Recognition of zebrafish NUDT17 by a helical minibinder

A tryptophan on a β-strand, offering both an aromatic face and a hydrogen-bond donor, distinguished this site on the Nudix hydrolase domain of m7GpppN-mRNA hydrolase NUDT17 from Danio rerio. The binder had 63 residues and three helices. All structures and effects were computed, so a prediction rather than an assay decided each outcome.

Target sequence: SRGVDVGVAVLLQSANQKLLLTRRASSLRSFPNVWVPPGGHVELDEKLLDAGLRELLEETGLNLSPDEICSRLLGLWESVYPPMLTIGLPKRHHIVTYILLKSSQTHLQIQASLRPDPAEVSACVWVDADLVKAVVSAVDGEKECVQIPADL

Starting design, the initial lead: SSYPVSIQELQRLVRIAAKADGGGEAEVILYAITAVLAESMPPEEREELFRQAREFVERLRAQ

Computed backbone of the complex, before any changes:
């Protein structure tokens, strides 16, 4: 094994129960245009909460202090490189720590302070329970009526 | 400022991410979001939402 990379993902929850996701900029080399929580690598000797707040600031411009929020560790996810299909032992381990940050502000109040960095983030969205329900329950393969000019 | 995003666009982007990564991190992100948003739900509704999320991920992996 070569080492362990530690990342942080921040689930920022508004007072009215919405979570902030960011869309990765189209110019990024990996996973462009994917919706993810704010986050990134934890730097050497950096506390996890500080890393989460720094990445949130860098990506979205939100400048939150630890005194303004309640934080809770949600869990960890481990991924390994190369993937399981490779011969031999994995060479890299990547651990992402998921942290919930609860704000006393509504999503509209937080929205007013958003200054996304276009090099990292192309868009932001607030996700609530109804949106998750719609996403996971939508019927795959359902046909829609399409108006096509008929000139064959 | 941010702009509205359609449900269909979000579904497409989640499908793309799940296929590109082998589904691991996209799945974890969905489950983490679901867990947080479901904390205020009655237990039966919460369990149903997790069941739906698992089935959704399984459909994506089967494609």
């Amino acid at each position: 094994s070569r080492g362990v990379d530690v990342g942080v993902a921040v689930l920022l929850q508004s007072a009215n129960q919405k979570l902030l996701l960011t869309r990765r900029a189209s110019s990024l080399r990996s996973f462009p245009n994917v919706w993810v929580p704010p986050g990134g690598h934890v730097e050497l000797d950096e506390k996890l909460l500080d890393a989460g707040l720094r990445e949130l600031l860098e990506e979205t411009g939100l400048n939150l202090s630890p005194d303004e929020i309640c934080s809770r560790l949600l869990g960890l996810w481990e991924s390994v490189y190369p993937p399981m299909l490779t011969i031999g032992l994995p060479k890299r381990h990547h651990i992402v720590t998921y942290i919930l940050l609860k704000s006393s502000q509504t999503h509209l109040q937080i929205q007013a302070s958003l200054r996304p960095d276009p090099a990292e983030v192309s868009a932001c969205v607030w996700v609530d329970a109804d949106l998750v329900k719609a996403v996971v329950s939508a019927v795959d393969g359902e046909k829609e009526c399409v108006q096509i000019p008929a000139d064959l | 400022s941010s702009y509205p995003v359609s449900i269909q666009e979000l579904q497409r982007l989640v499908r793309i991410a799940a296929k590109a990564d082998g589904g691991g991190e996209a799945e974890v992100i969905l489950y983490a979001i679901t867990a947080v948003l479901a904390e205020s739900m009655p237990p039966e509704e919460r369990e149903e939402l997790f069941r739906q999320a698992r089935e959704f991920v399984e459909r994506l992996r089967a494609q």

The first variant was p.Glu9Asp + p.Leu37Phe + p.Gln63Glu. Glu9, in helix 1, had formed a salt bridge with target Arg23, and the terminal Gln63 had grazed target Asp140. Leu37, in helix 2, had rested against target Leu19 and Val127 to Ala129. The mutant was predicted to bind far less avidly than the current lead. No reliable pose emerged, leaving it unclear whether a shorter acid, a bulkier ring or an added charge was responsible.

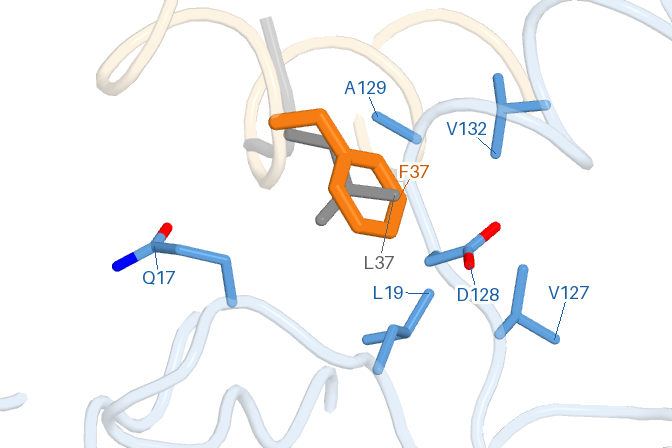
The p.Leu37Phe site near target Leu19 and Val127 to Ala129, with the old side chain gray, the new one orange and target residues blue. Throughout, dashed lines are the polar contacts of just the one model drawn; the discussion ignores those that don't recur across predictions.

In p.Ser1Asn + p.Ile29Phe + p.Glu45Asp, Ser1 had lacked a steady partner, Ile29 of helix 2 had touched target Val36, Pro37 and Tyr98, and Glu45 of helix 3 had paired with target Lys133. In silico, affinity fell sharply. The binder could not be placed with confidence. Crowding at position 29 or a shortened reach toward the lysine may have contributed.

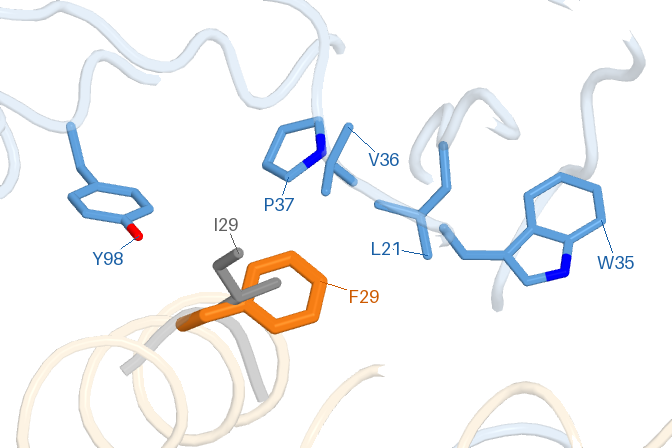
The p.Ile29Phe site beside target Val36, Pro37 and Tyr98.

The variant p.Glu9Gly + p.Ile33Arg + p.Glu45Gln altered both of those salt-bridging glutamates along with Ile33, which had lain against target Leu19 and Leu21. The expected effect on affinity was severely detrimental. The pose was again uncertain, plausibly because two ion pairs were removed and a charge was introduced among leucines.

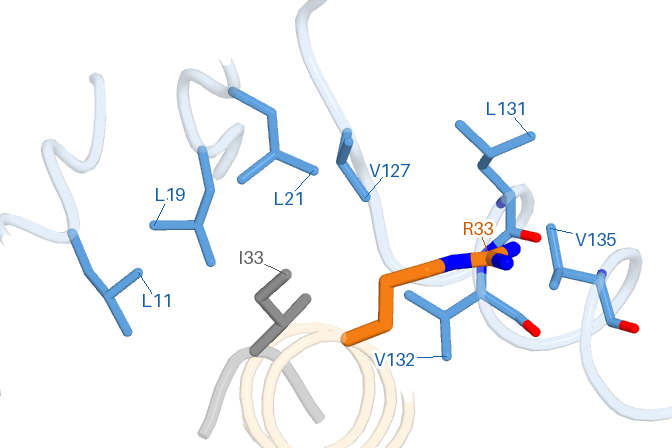
The p.Ile33Arg replacement near target Leu19 and Leu21, with the variant laid onto the earlier design's pose.

Next came p.Ser2Lys + p.Phe56Leu. Ser2 had made no lasting contact, while Phe56 in helix 3 had covered target Val135 and Val136. This mutant was predicted to bind less avidly than the current lead. Leu56 still reached both valines, but binder Leu30 and Arg59 lost their contacts with target Val136, and binder Tyr3 lost its hydrogen bond to target Arg23. The smaller side chain may have supported this patch less well.

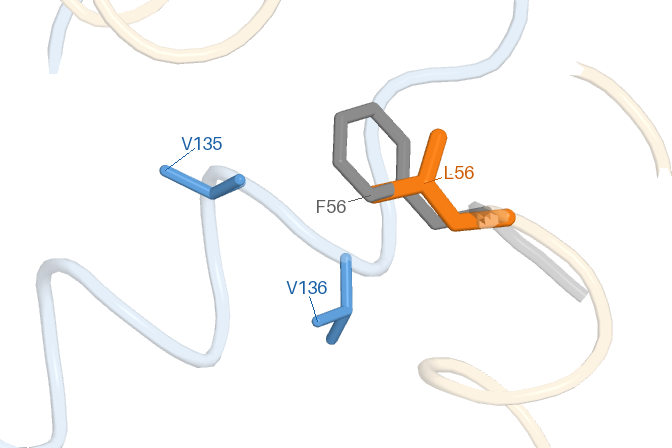
The p.Phe56Leu replacement against target Val135 and Val136.

The variant p.Glu25Ile + p.Phe56Leu paired the same leucine with a change in helix 2, where Glu25 had brushed target Trp77, Val96 and Tyr98. Modelled affinity dropped steeply. Ile25 met the tryptophan, and binder Arg59 again lost its hydrogen bond to the target Val136 backbone. Two setbacks with Leu56 suggested a preference for the ring, although neither isolated it.

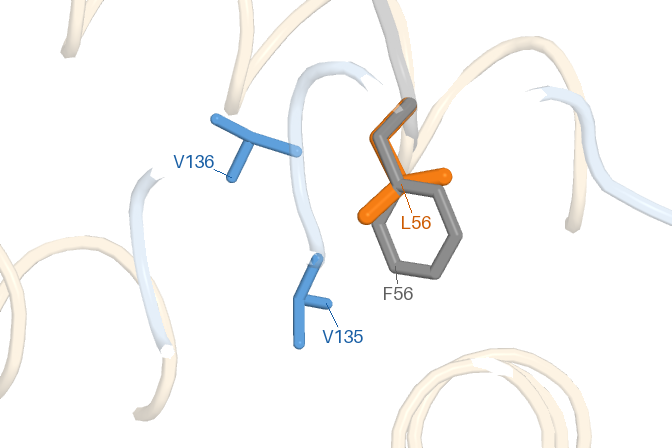
The p.Phe56Leu replacement, made alongside p.Glu25Ile, at target Val135 and Val136.

In p.Ala17Arg + p.Arg59Lys, Ala17 of helix 1 had only skimmed target Val34, and Arg59 had supplied that backbone hydrogen bond. Essentially no effect on affinity was expected. Arg17 lay along target Phe31 and Val34, whereas Lys59 found no steady partner. A gain and a loss may have cancelled, and the lead stayed unchanged.

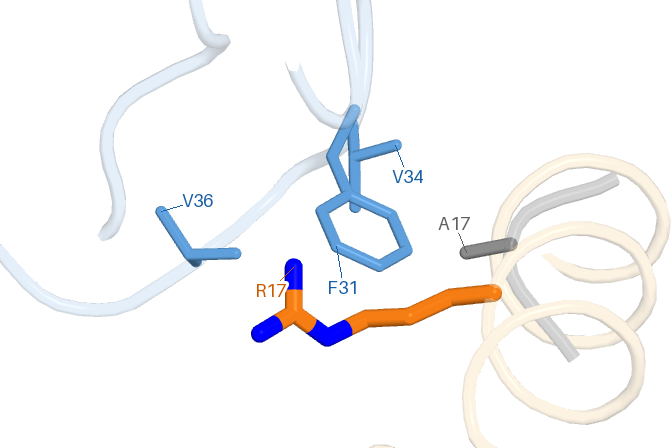
The p.Ala17Arg replacement beside target Phe31 and Val34.

The variant p.Ile7Pro + p.Ile29Thr + p.Leu30Phe changed three nonpolar contacts: Ile7 with target Ala134, Ile29 with target Val36, Pro37 and Tyr98, and Leu30 with target Val136. The mutant was predicted to bind more avidly and became the current lead. Pro7 fitted against target Leu131, Ala134 and Val135, and Phe30 spanned target Val132, Val135 and Val136. Thr29 stayed against target Pro37 and Tyr98 and added a hydrogen bond to the tyrosine. Fuller coverage of the target's nonpolar helix and the new polar bond were both plausible contributors.

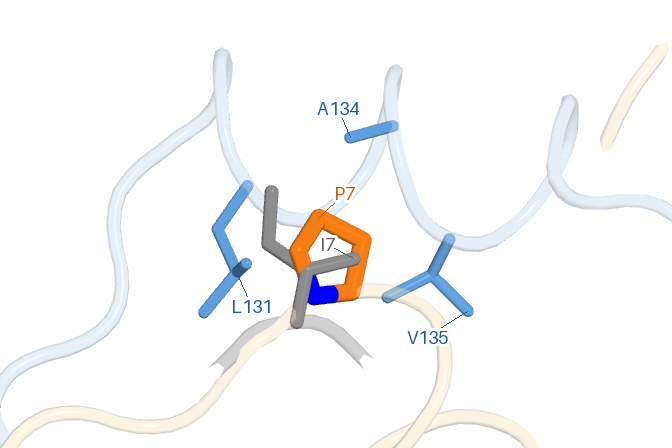
The p.Ile7Pro replacement against target Leu131, Ala134 and Val135.

On this background came p.Gln11Arg + p.Glu25Leu + p.Glu55Arg. Gln11 had hydrogen-bonded to the backbone of target Val135 and Ala138. Glu25 now lay against target Trp77 and Val96, with a backbone hydrogen bond to target Tyr98, while Glu55 had no regular partner. In silico, affinity was about the same, and the lead was retained. Arg11 traded the glutamine's bonds for a salt bridge with target Asp140. Leu25 kept the nonpolar contacts without the backbone bond, and Arg55 stayed unengaged. The exchanges apparently balanced.

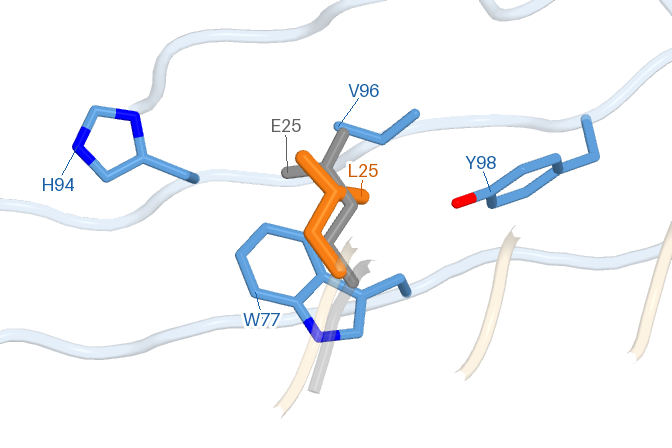
The p.Glu25Leu replacement near target Trp77, Val96 and Tyr98.

The variant p.Glu25Val + p.Thr34Trp revisited Glu25 together with Thr34, which had touched target Val132 from helix 2. The predicted effect on affinity was detrimental. Both new residues kept the old partners, but binder Phe30 lost target Val135 and binder Gln52 lost target Val136. The large indole may have pushed its neighbours away from the target helix.

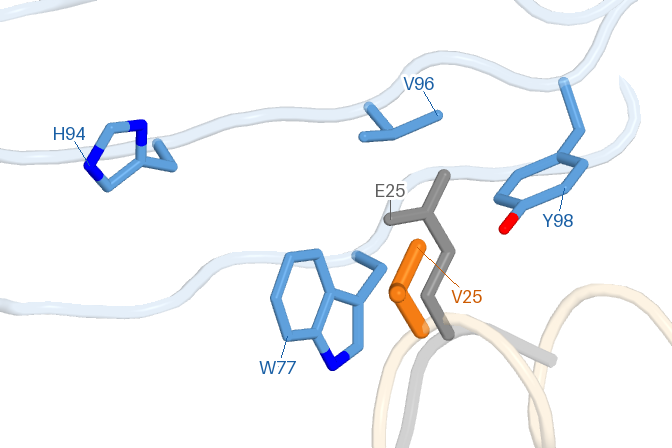
The p.Glu25Val replacement near target Trp77, Val96 and Tyr98.

In p.Leu13Ser + p.Gln52Lys, Leu13 of helix 1 had leaned on target Trp35, and Gln52 of helix 3 on target Val136. The mutant was expected to bind more avidly and was adopted as the current lead. Ser13 kept the tryptophan contact and hydrogen-bonded to its backbone, binder Glu9 gained a hydrogen bond to the same residue, and Lys52 stayed against the valine. A small hydroxyl side chain probably suited the strand's polar backbone, although the lysine's share was not separated.

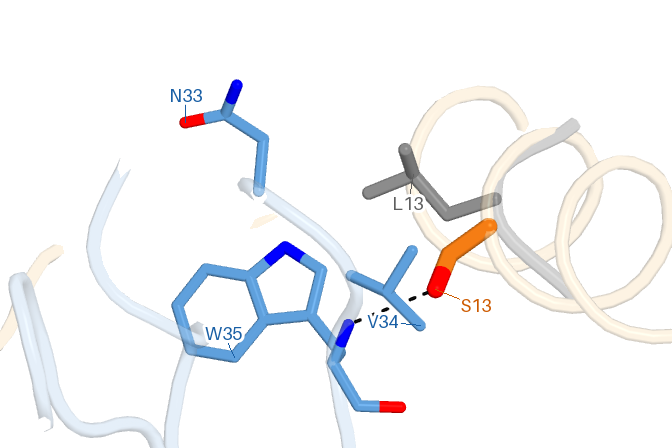
The p.Leu13Ser replacement beside target Val34 and Trp35.

Next was p.Glu9Asp + p.Val36Glu + p.Leu37Lys. Besides Glu9, now bonded to target Trp35, it changed binder Val36, which had met target Leu19 and Leu100, and Leu37, seated against target Leu19 and Val127 to Ala129. Computed affinity fell drastically. No dependable pose was found. Burying charges on a largely nonpolar surface was a likely cost, though Asp9 had also appeared in an earlier variant that lost its pose.

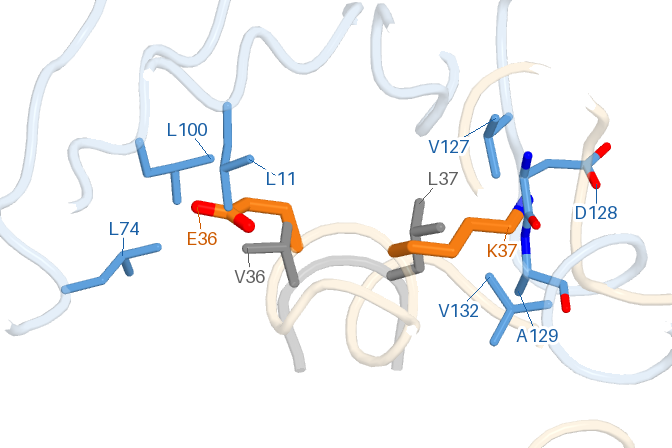
The p.Leu37Lys and p.Val36Glu replacements near target Leu100 and Val127 to Ala129, with the variant laid onto the earlier design's pose.

The variant p.Ile16Leu + p.Leu37Phe + p.Phe56Glu changed Ile16, which had grazed target Val34, along with Leu37 in that same seat and Phe56 over target Val135 and Val136. The expected effect on affinity was unfavorable. Leu16 remained marginal, while Phe37 kept the leucine's partners and added target Val132, so a ring could be accommodated there. Glu56 lost target Val135, and binder Arg59 lost its backbone hydrogen bond. An acid on the valine patch seemed the likeliest liability.

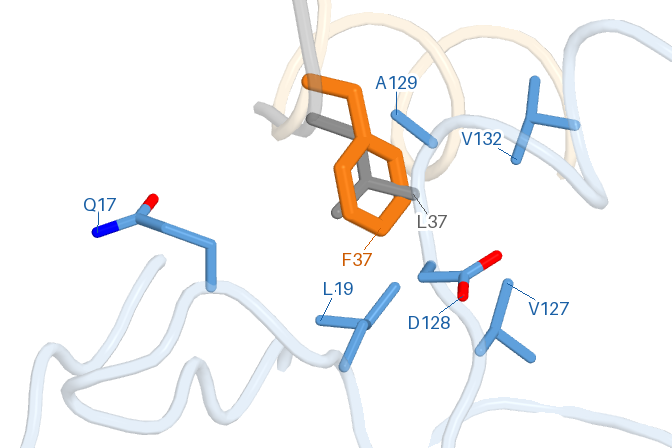
The p.Leu37Phe replacement among target Leu19, Val127 to Ala129 and Val132.

In p.Ala17Val + p.Gly24Ile, Ala17 had touched target Phe31, and Gly24, in the loop before helix 2, had only just reached target Trp77. The mutant was predicted to bind less avidly than the current lead. Val17 kept the phenylalanine contact and Ile24 settled against the tryptophan, so the contacts did not explain the decline. A branched residue may have strained a turn suited to glycine.

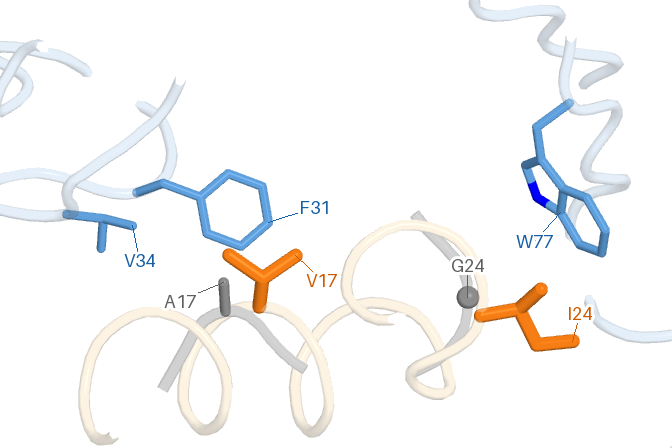
The p.Ala17Val and p.Gly24Ile replacements near target Phe31, Val34 and Trp77.

The variant p.Ser13Asn + p.Glu25Gln + p.Arg59Lys altered Ser13, bonded to the target Trp35 backbone, Glu25, against target Trp77 and Val96, and Arg59, bonded to the target Val136 backbone. In silico, affinity decreased. Asn13 and Gln25 preserved the old contacts and each added one, but Lys59 was disengaged and binder Ala17 lost target Phe31. Because Lys59 had earlier appeared in a neutral variant, a poorer fit of the larger asparagine was also possible.

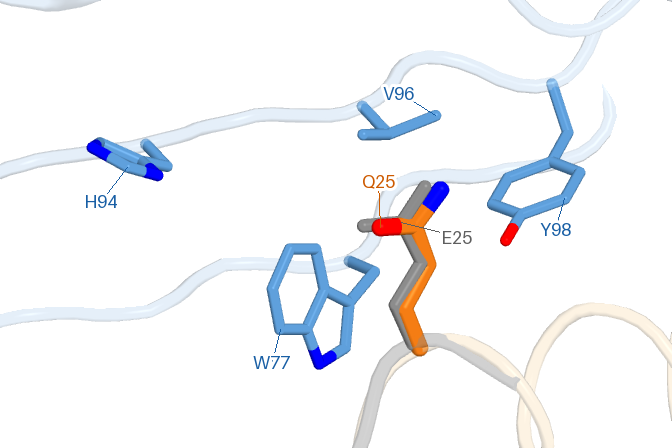
The p.Glu25Gln replacement near target Trp77, Val96 and Tyr98.

In p.Ile16Glu + p.Glu25Leu, Ile16 had made only glancing contact with target Val34, and Glu25 had rested on target Trp77 and Val96. The predicted effect on affinity was beneficial, making this the current lead. Glu16 had no steady target partner, and Leu25 retained both contacts. The backbone of binder Gly23 gained a hydrogen bond to target Trp77, although binder Arg59 lost its bond to target Val136. Leucine plausibly suited this nonpolar surface, but it had also appeared in a neutral variant, so Glu16 or the changed background may have mattered.

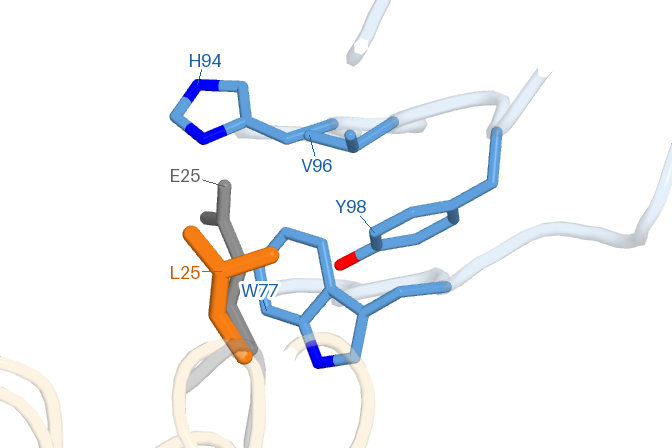
The p.Glu25Leu replacement against target Trp77 and Val96.

The variant p.Ser13Val + p.Leu25Ser + p.Thr34Val changed Ser13 at target Trp35, Leu25 at target Trp77 and Val96, and Thr34 at target Val132. It was predicted to bind far less avidly than the current lead. Val13 touched the tryptophan but offered no hydroxyl to its backbone, Ser25 lost target Val96, and binder Val34 scarcely reached target Val132. The hydrogen bonds from binder Glu9 and Gly23 also disappeared. Polar and nonpolar groups had apparently been misplaced at several points together.

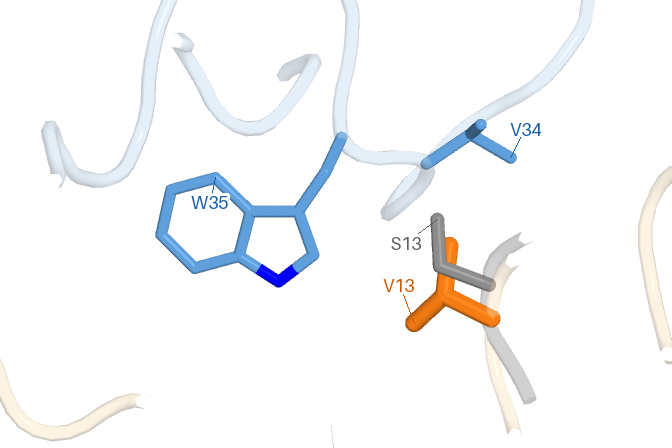
The p.Ser13Val replacement beside target Val34 and Trp35.

The best design overall carried p.Ile7Pro + p.Leu13Ser + p.Ile16Glu + p.Glu25Leu + p.Ile29Thr + p.Leu30Phe + p.Gln52Lys. It had a confidently modelled interface and was predicted to bind far more avidly than the starting design.

Final design: SSYPVSPQELQRSVREAAKADGGGLAEVTFYAITAVLAESMPPEEREELFRKAREFVERLRAQ

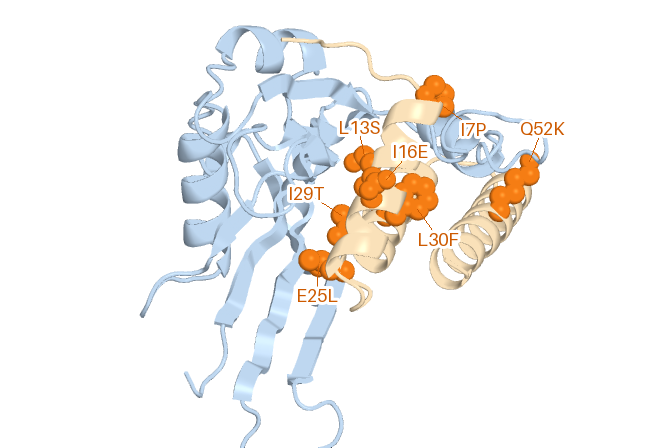
The whole final complex, with the target pale blue, the binder pale orange and side chains that differ from the start as orange spheres.

Although no replacement was tested alone, the predictions favored broad nonpolar contact with a few well-placed polar groups. Binder Pro7, Leu10, Phe30 and Phe56 covered the target helix from Leu131 to Val136, with aromatic rings preferred at 30 and 56. Aliphatic side chains at binder positions 33, 36 and 37 suited the surface around target Leu19, and leucine at 25 suited target Trp77 and Val96. Small hydroxyl residues were favored at 13, for the target Trp35 backbone, and at 29, for target Tyr98. Binder Glu9, Arg15, Glu39 and Glu45 supplied salt bridges to target Arg23, Asp140, Arg72 and Lys133, respectively.

The predictions disfavored variants that put charge at binder positions 33, 36, 37 or 56, added bulk at 24, 29 or 34, replaced Ser13, or shortened or neutralized the glutamates at 9 and 45.